# Designing a Minibinder for Bacterial Ferredoxin

The target is a bacterial ferredoxin.

Target sequence: MAHIVCEPCFDCKYTDCVVVCPVDCFYEGAQMLFIHPDECIDCEACVPECPVEAIFHEDNVPDEWKEFTPLNAEESPKCPVITEKKTALEGESCSGKS

Starting binder sequence: GPIDVERWRRELLEFLRRNGIEISPDVEALLKKLWRDFRRAIKRARSMRDGKRVLKEIFQKYRGGLSPEHRRVLKLFIKFLFEKLKRVFRQ

A model of the two together, with the target as the first chain:
């Protein structure tokens, strides 16, 4: 079981969560972050760090965001690991800008 | 040096008990393997990045085929060491 980065991260890319990950299992996509499900230790440390509450335990992913479970698995191996906080993307569609 | 595996082993047992884990022979056997691998791998760690890599590799090696209790032991082992390594590397 793992935690999953869901839709609220899209176009925001707040990177507060990566600093607290004990195993550096976050990977940086162009518009959102992904958790590598095989690397995640399911410790929950990242959940409260996300300003837009984008991170869920796999069993608690809302039905409307179930497609993000396979998306995290498929995209994370294709992306570079991110281990340090970076300036957020905060694009046009980012809900966290308010 | 600053990584005192023998002291940390004793402290981990207390941490596990506080988290509701009974230290059964099966749990002891798992811990022995985890500490062996940690002790060997951590010798070359020079940074928090190295320390995290050690923890990640141990988790990936042992995560398969564990009972729910042993999986929880593994996760608590990693969590405990992460906090210790943060103090060693000031992260």
């Amino acid at each position: 079981m793992a935690h999953i980065v869901c839709e609220p991260c899209f176009d925001c890319k707040y990177t507060d969560c990566v600093v607290v990950c004990p195993v550096d299992c976050f990977y940086e996509g162009a518009q959102m972050l992904f958790i590598h499900p095989d690397e995640c230790i399911d410790c929950e440390a990242c959940v409260p760090e996300c300003p837009v509450e984008a991170i869920f335990h796999e069993d608690n992913v809302p039905d409307e965001w179930k497609e993000f479970t396979p998306l995290n698995a498929e995209e994370s191996p294709k992306c570079p690991v991110i281990t340090e906080k970076k300036t957020a993307l905060e694009g046009e569609s980012c809900s966290g800008k308010s | 040096g600053p990584i005192d595996v023998e002291r940390w082993r004793r402290e981990l047992l207390e941490f596990l008990r506080r988290n509701g884990i009974e230290i059964s022979p099966d749990v002891e056997a798992l811990l022995k393997k985890l500490w062996r691998d940690f002790r060997r791998a951590i010798k070359r760690a020079r940074s928090m990045r190295d320390g995290k890599r050690v923890l990640k590799e141990i988790f990936q090696k042992y995560r398969g085929g564990l009972s729910p209790e042993h999986r929880r032991v593994l996760k608590l082992f990693i969590k405990f060491l992460f906090e210790k390594l943060k103090r060693v590397f000031r992260q």

None of these binders has been made or assayed, so every structure and every effect on binding is a computed prediction.

## The third helix and the target's acidic loops

The first mutant has isoleucine in place of Gln60, in the binder's third helix. The starting design has no reliable placement on the target, so the glutamine's contacts are unknown. Predicted affinity is higher, and the mutant becomes the baseline. Ile60 only grazes the target's Glu39, too little to explain the gain.

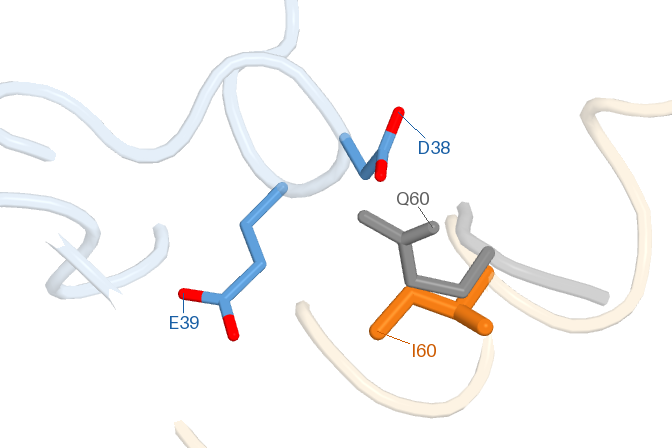
Isoleucine in place of Gln60 near the target's Asp38 and Glu39, with the old side chain gray, the new one orange and target residues blue. In every panel, a dashed line is a polar contact in that particular model; the description keeps to bonds found in a majority of the models.

Next comes isoleucine in place of Phe59, whose ring rests against the target's Glu39, Cys40 and Ile41. The swap is predicted to diminish binding and is dropped. The binder no longer settles into a clear position, perhaps because a smaller, branched side chain cannot cover this loop as a flat ring does.

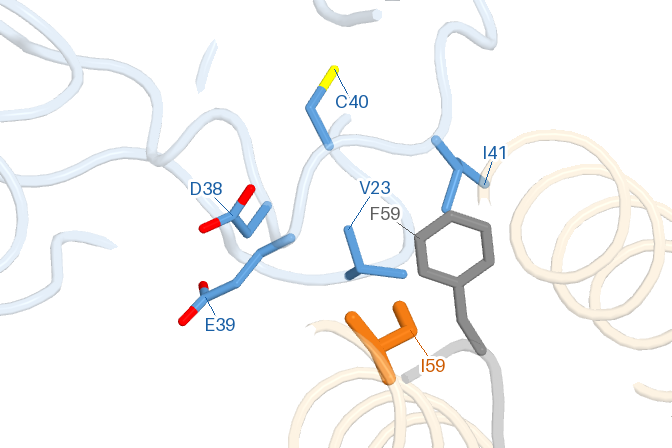
Isoleucine in place of Phe59, beside the target's Glu39, Cys40 and Ile41.

Another mutant pairs leucine in place of Phe59 with lysine in place of Arg49, a third-helix residue that hydrogen-bonds to the target's Thr83. It is expected to be a weaker binder, so the baseline stands. No dependable complex emerges. Loss of the ring may again be responsible, though the swap at position 49 could contribute.

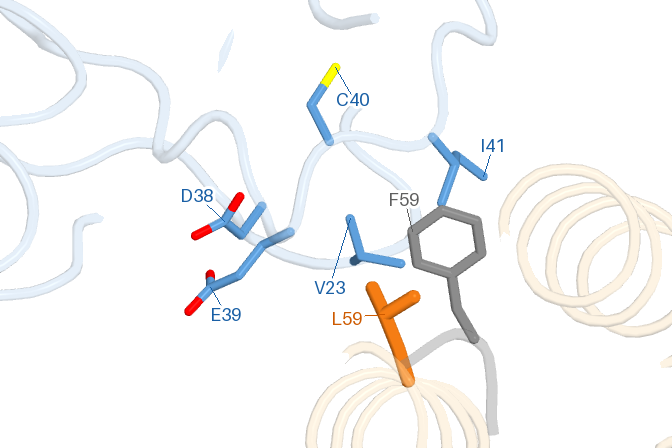
Leucine in place of Phe59, with the target's Val23, Glu39 and Ile41.

Tyrosine in place of Lys52 and asparagine in place of Lys56 are tried together on the same helix. Lys52 lies against the target's Pro22, forms a salt bridge with Asp24 and hydrogen-bonds to the backbone of Cys21. Lys56 bonds to the target backbone at Val23 and Asp24 and pairs with Glu39. The result is a large predicted loss, and both lysines stay. The mutant's placement is uncertain, plausibly because it gives up positive charges that face an acidic surface.

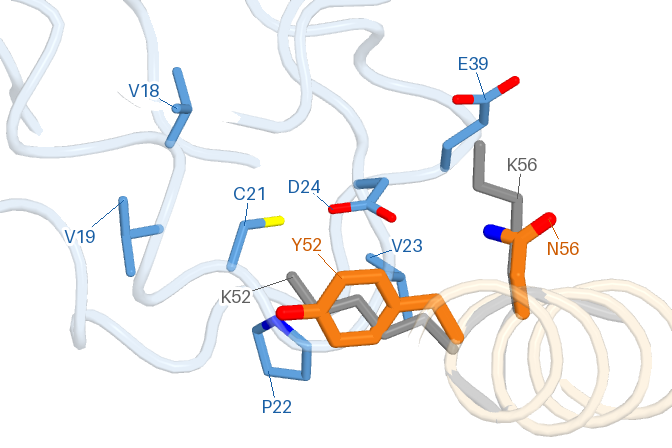
Tyrosine in place of Lys52 and asparagine in place of Lys56, overlaid on the baseline complex near the target's Pro22, Asp24 and Glu39.

Glutamine in place of Lys52, the partner of the target's Asp24, is then combined with leucine in place of Phe59, which covers the target loop around Cys40. Predicted affinity is lower, and neither swap is kept. The new contacts cannot be trusted, and the missing charge, the missing ring or both could be the cause.

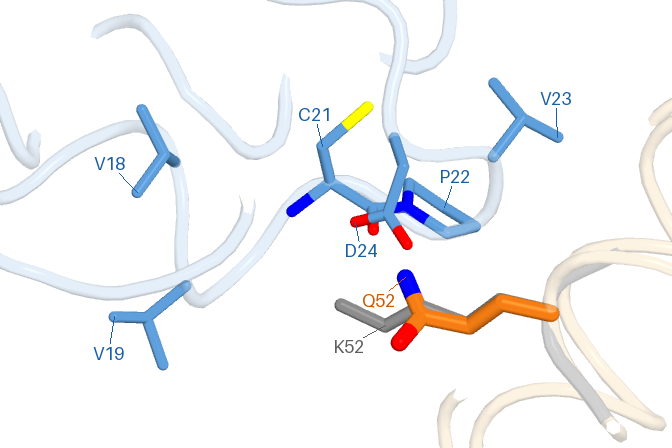
Glutamine in place of Lys52, superimposed on the baseline complex beside the target's Cys21, Pro22 and Asp24.

## The surface around the target's Pro22 and Cys43

The next mutant carries phenylalanine in place of the salt-bridging Lys52 and arginine in place of Lys79, a fourth-helix residue that leans on the target's Cys43. It is expected to be a much weaker binder and is set aside. It finds no well-defined seat on the target. Exchanging a charge for a bulky ring is the more drastic change, but its effect cannot be separated from the arginine's.

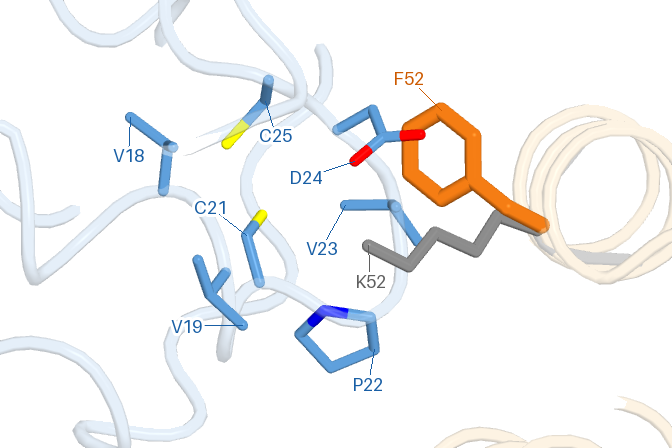
Phenylalanine in place of Lys52, overlaid on the baseline complex near the target's Cys21, Pro22 and Asp24.

Leucine in place of Lys79 alters the contact with the target's Cys43 on its own. This swap is predicted to boost binding greatly, and it joins Ile60 in the baseline. Leu79 still touches Cys43 and also reaches the target's Ile41. That patch is largely nonpolar, so it probably favors a hydrocarbon side chain over one whose charged tip needs water.

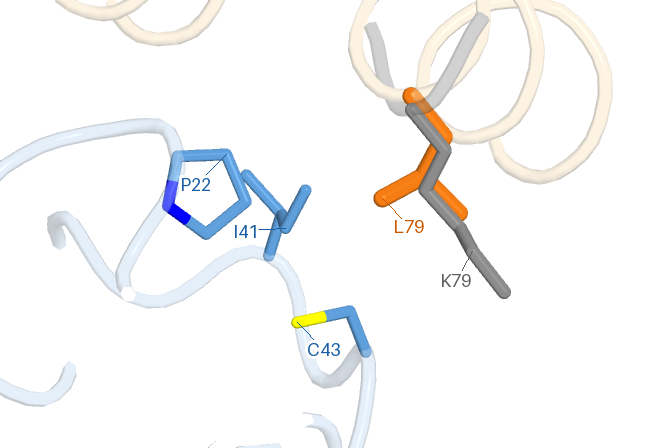
Leucine in place of Lys79, with the target's Pro22, Ile41 and Cys43.

Back on the third helix, leucine in place of Lys52 accompanies phenylalanine in place of Arg63. Lys52 still engages the target's Cys21, Pro22 and Asp24, while Arg63 lies along the target's Asp38 and bonds to its backbone. The pair brings a predicted gain, and both swaps are carried forward.

Leu52 rests on Pro22, and Phe63 on the target's Asp38 and Glu39. The binder also shifts. Its Lys56 trades backbone hydrogen bonds for a salt bridge with Asp24, its Phe59 meets the target's Val23, and its Lys75 bonds to the Asp38 backbone. Other residues thus seem to take over the polar roles, which may let the nonpolar swaps pay off, though neither can be credited alone.

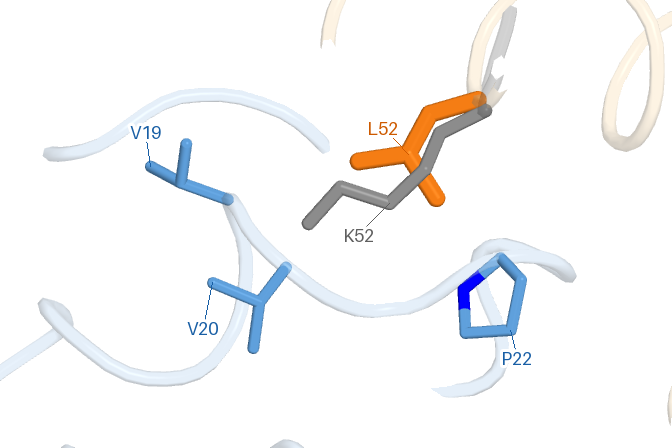
Leucine in place of Lys52 near the target's Val19, Val20 and Pro22, with the earlier binder superimposed on the new arrangement.

## The third helix along the target's Val19 to Asp24

Valine in place of Leu55 is tried with tryptophan in place of Phe59. Leu55 only brushes the target's Pro22, whereas Phe59 now sits against its Val23 and Glu39. Predicted affinity is far lower, and the baseline is unchanged. Val55 makes firmer contact with Pro22, and Trp59 adds the target's Ile41 and a bond to the Val23 backbone, but the binder's Lys75 loses its bond to the backbone of the target's Cys40. The larger ring may disturb the surrounding fit, although the contacts do not clearly explain so large a loss.

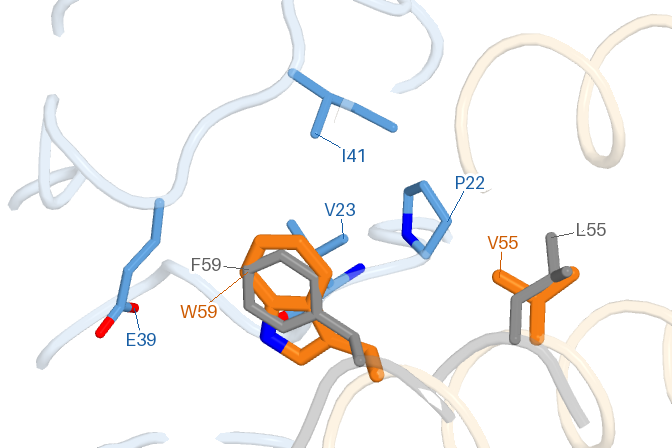
Tryptophan in place of Phe59 and valine in place of Leu55, with the target's Pro22, Val23, Glu39 and Ile41.

The following mutant has arginine in place of Lys56, which touches the target's Pro22 and pairs with Asp24, and lysine in place of Ile60, which has no lasting target contact. The combination is predicted to be helpful and becomes the baseline. Arg56 keeps the old contacts and adds hydrogen bonds to the target backbone at Val19 and Cys21, while the binder's Lys75 comes against the target's Glu39. Lys60 finds no regular partner. Arginine's broad guanidinium group can serve a carboxylate and backbone carbonyls at once, a plausible source of the gain, but the added charge at position 60 may also help.

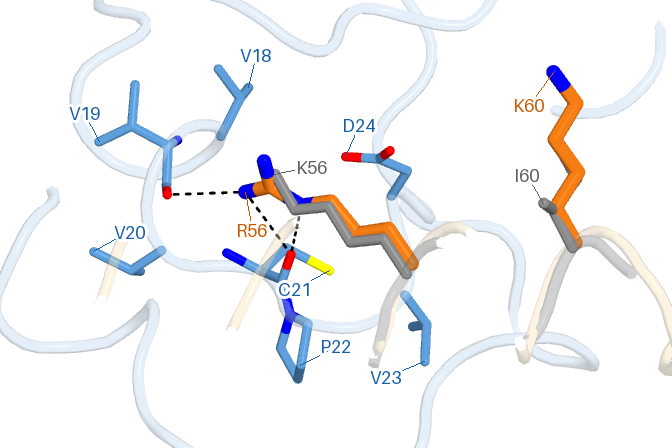
Arginine in place of Lys56 and lysine in place of Ile60, with the target's Val19, Cys21, Pro22 and Asp24.

Arginine in place of Phe63 is next paired with valine in place of Leu79. The phenylalanine covers the target's Asp38 and Glu39, and the leucine its Ile41 and Cys43. A large predicted loss follows, and both swaps are discarded. Arg63 forms a salt bridge with Glu39, but the binder's Phe59 and Lys75 lose touch with that residue, and Val79 falls short of Cys43. The new charge pair apparently cannot make up for the lost packing.

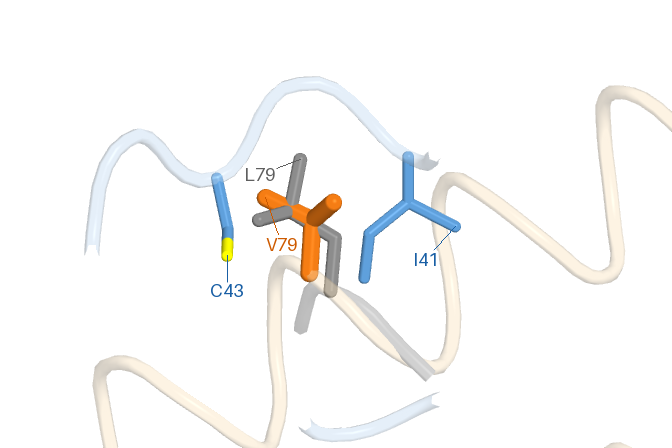
Valine in place of Leu79, beside the target's Ile41 and Cys43.

A single swap puts phenylalanine in place of Arg56, which links the target's Asp24 with the backbone of Val19 and Cys21. It is predicted to diminish binding sharply, so arginine remains. The ring lies against the target's Val23 and Asp24, and the binder's Leu52 slips off the target's Val20. The likely trouble is that phenylalanine offers this loop neither a charge nor a side-chain hydrogen-bond donor.

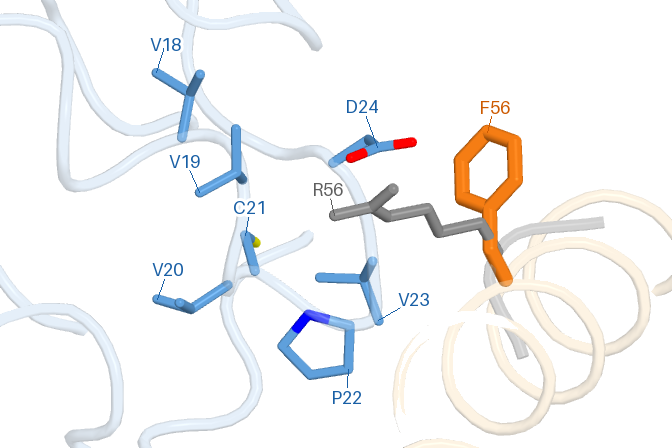
Phenylalanine in place of Arg56, with the target's Val19, Cys21, Val23 and Asp24.

Alanine in place of Leu52, which covers the target's Val20 and Pro22, comes with leucine in place of Phe63, which covers its Asp38 and Glu39. This mutant is expected to be a far weaker binder and is not kept. Both new side chains only skim the target. The binder's Arg56 loses its backbone bonds and its Phe82 leaves the target's Ala45, although its Phe59 and Lys75 pick up contacts. Smaller residues at both ends of this stretch of helix probably loosen the fit.

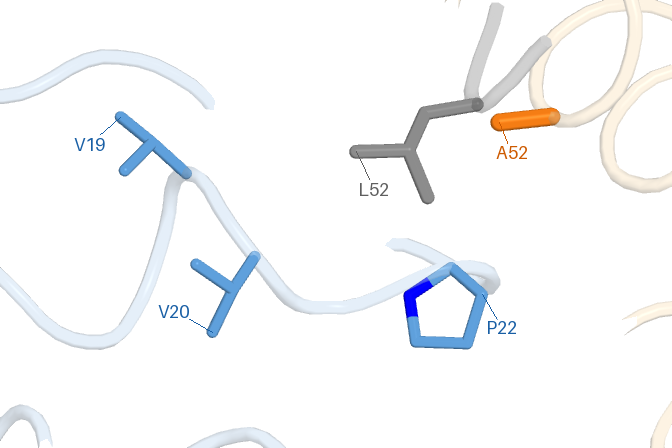
Alanine in place of Leu52, near the target's Val19, Val20 and Pro22.

Phenylalanine in place of Leu52, with no other swap, presents a larger side chain to the target's Val20 and Pro22. Predicted affinity is much lower, and leucine stays. Phe52 touches Val20 but misses Pro22, and the binder's Lys75 no longer rests on the target's Glu39. Since both side chains are nonpolar, shape appears to matter here.

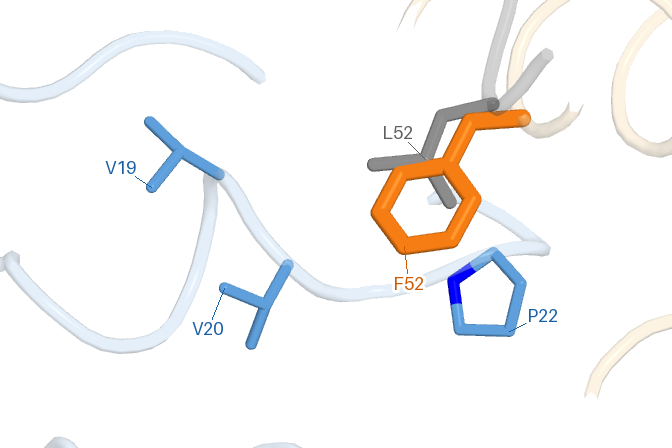
Phenylalanine in place of Leu52, near the target's Val19, Val20 and Pro22.

Methionine in place of Arg56 puts a flexible, neutral chain where arginine meets the target's Val19, Cys21, Pro22 and Asp24. The swap is predicted to be very harmful and is dropped. Met56 merely lies against Asp24, while the binder's Lys60 takes up the salt bridge. That this does not compensate suggests that arginine's backbone bonds and packing matter along with its charge.

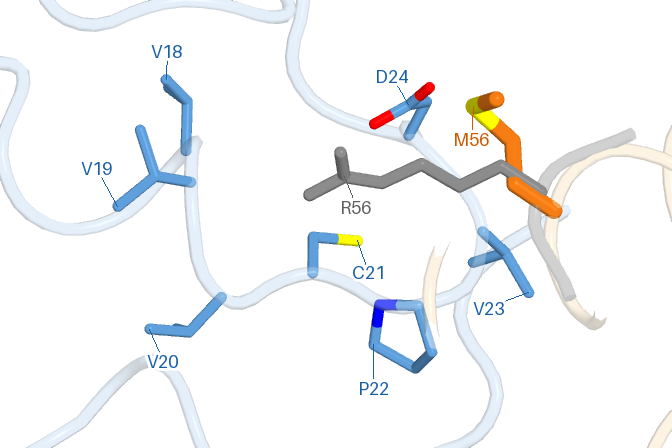
Methionine in place of Arg56, with the target's Val19, Cys21, Pro22 and Asp24.

## The fourth helix and the surrounding binder surface

Isoleucine in place of Leu55, which lightly touches the target's Pro22, is combined with tryptophan in place of Ile78, a fourth-helix residue seated on the target's Ile41. The predicted loss is large, and the baseline holds. No convincing bound arrangement remains. Tryptophan may be too bulky for the space beside Ile41, though the altered branching at position 55 could share the blame.

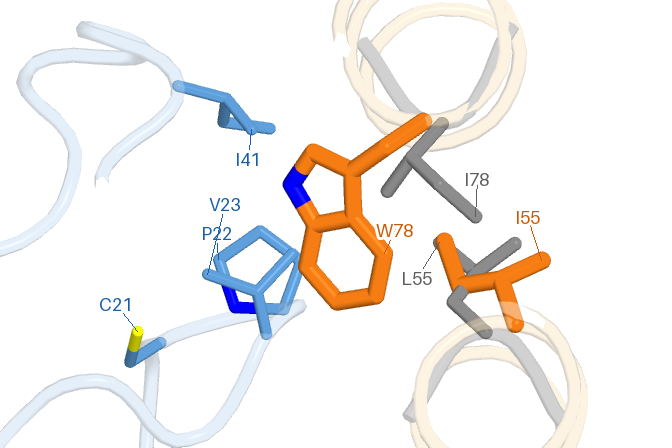
Tryptophan in place of Ile78 and isoleucine in place of Leu55, overlaid on the baseline complex near the target's Pro22 and Ile41.

Also on the fourth helix, isoleucine in place of Leu79 accompanies serine in place of Phe82. Leu79 touches the target's Ile41 and Cys43, and Phe82 spans its Pro22, Cys43 and Ala45. Together the swaps are predicted to diminish binding severely, and neither is adopted. The mutant cannot be placed reliably. A small, polar serine would probably leave that nonpolar patch uncovered, but the isoleucine may contribute too.

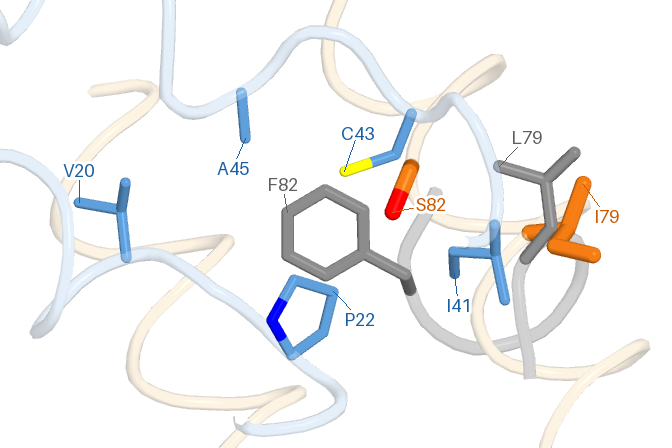
Serine in place of Phe82 and isoleucine in place of Leu79, superimposed on the baseline complex with the target's Pro22, Ile41, Cys43 and Ala45.

Asparagine in place of Arg44, in the second helix, is tried with glutamate in place of Arg49, in the third. Neither arginine has a persistent target contact in this baseline. Predicted affinity is essentially unchanged, and the baseline is retained. The new residues also stay clear of the target, which likely explains the tolerance, although the binder's Leu52 loses contact with the target's Val20.

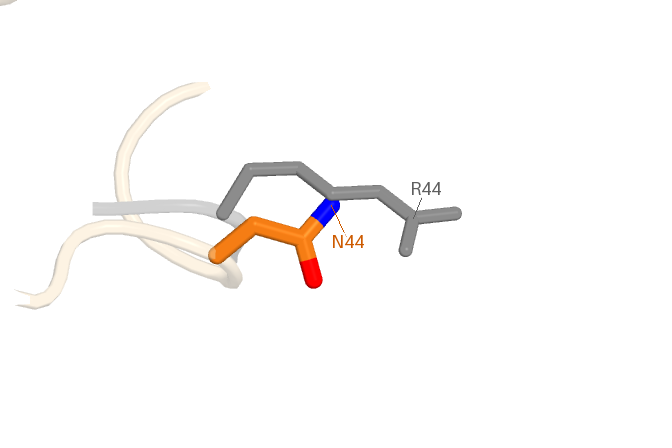
Asparagine in place of Arg44, with no target residue near enough to be shown.

## What ferredoxin asks of a binder

The best design overall is: GPIDVERWRRELLEFLRRNGIEISPDVEALLKKLWRDFRRAIKRARSMRDGLRVLREIFKKYFGGLSPEHRRVLKLFILFLFEKLKRVFRQ

It differs from the start by Leu52, Arg56, Lys60, Phe63 and Leu79. Its predicted affinity is far higher, and its interface is modelled with confidence.

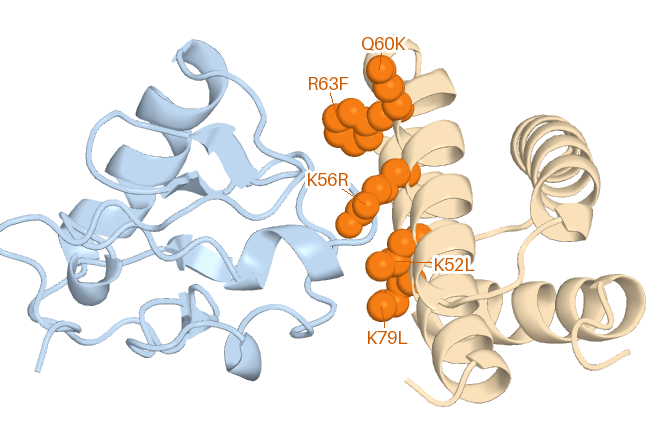
The whole final complex, with the target pale blue, the binder pale orange and the side chains that differ from the start as orange spheres.

The predictions favor a binder whose third and fourth helices lay well-fitted nonpolar side chains across the target's loops. On the third helix, that means leucine at 52 against the target's Val20 and Pro22, phenylalanine at 59 against Val23 and Glu39, and phenylalanine at 63 against Asp38 and Glu39. On the fourth, the binder's Ile78, Leu79 and Phe82 cover the patch formed by the target's Pro22, Ile41, Cys43 and Ala45.

Positive charge is favored where it also bonds to the target's backbone. The binder's Arg56 reaches the backbone at Val19 and Cys21 while pairing with Asp24, and its Lys75, which is never varied, bonds to the backbone at Asp38.

The predictions argue against a nonpolar residue at binder position 56, an aromatic ring at 52, isoleucine at 59 and lysine at 79. Paired swaps suggest, less firmly, avoiding smaller side chains at 52, 63, 79 and 82, leucine or tryptophan at 59, and tryptophan at 78. Acidic as this target is, its best predicted partner combines a few well-placed charges with closely matched nonpolar packing.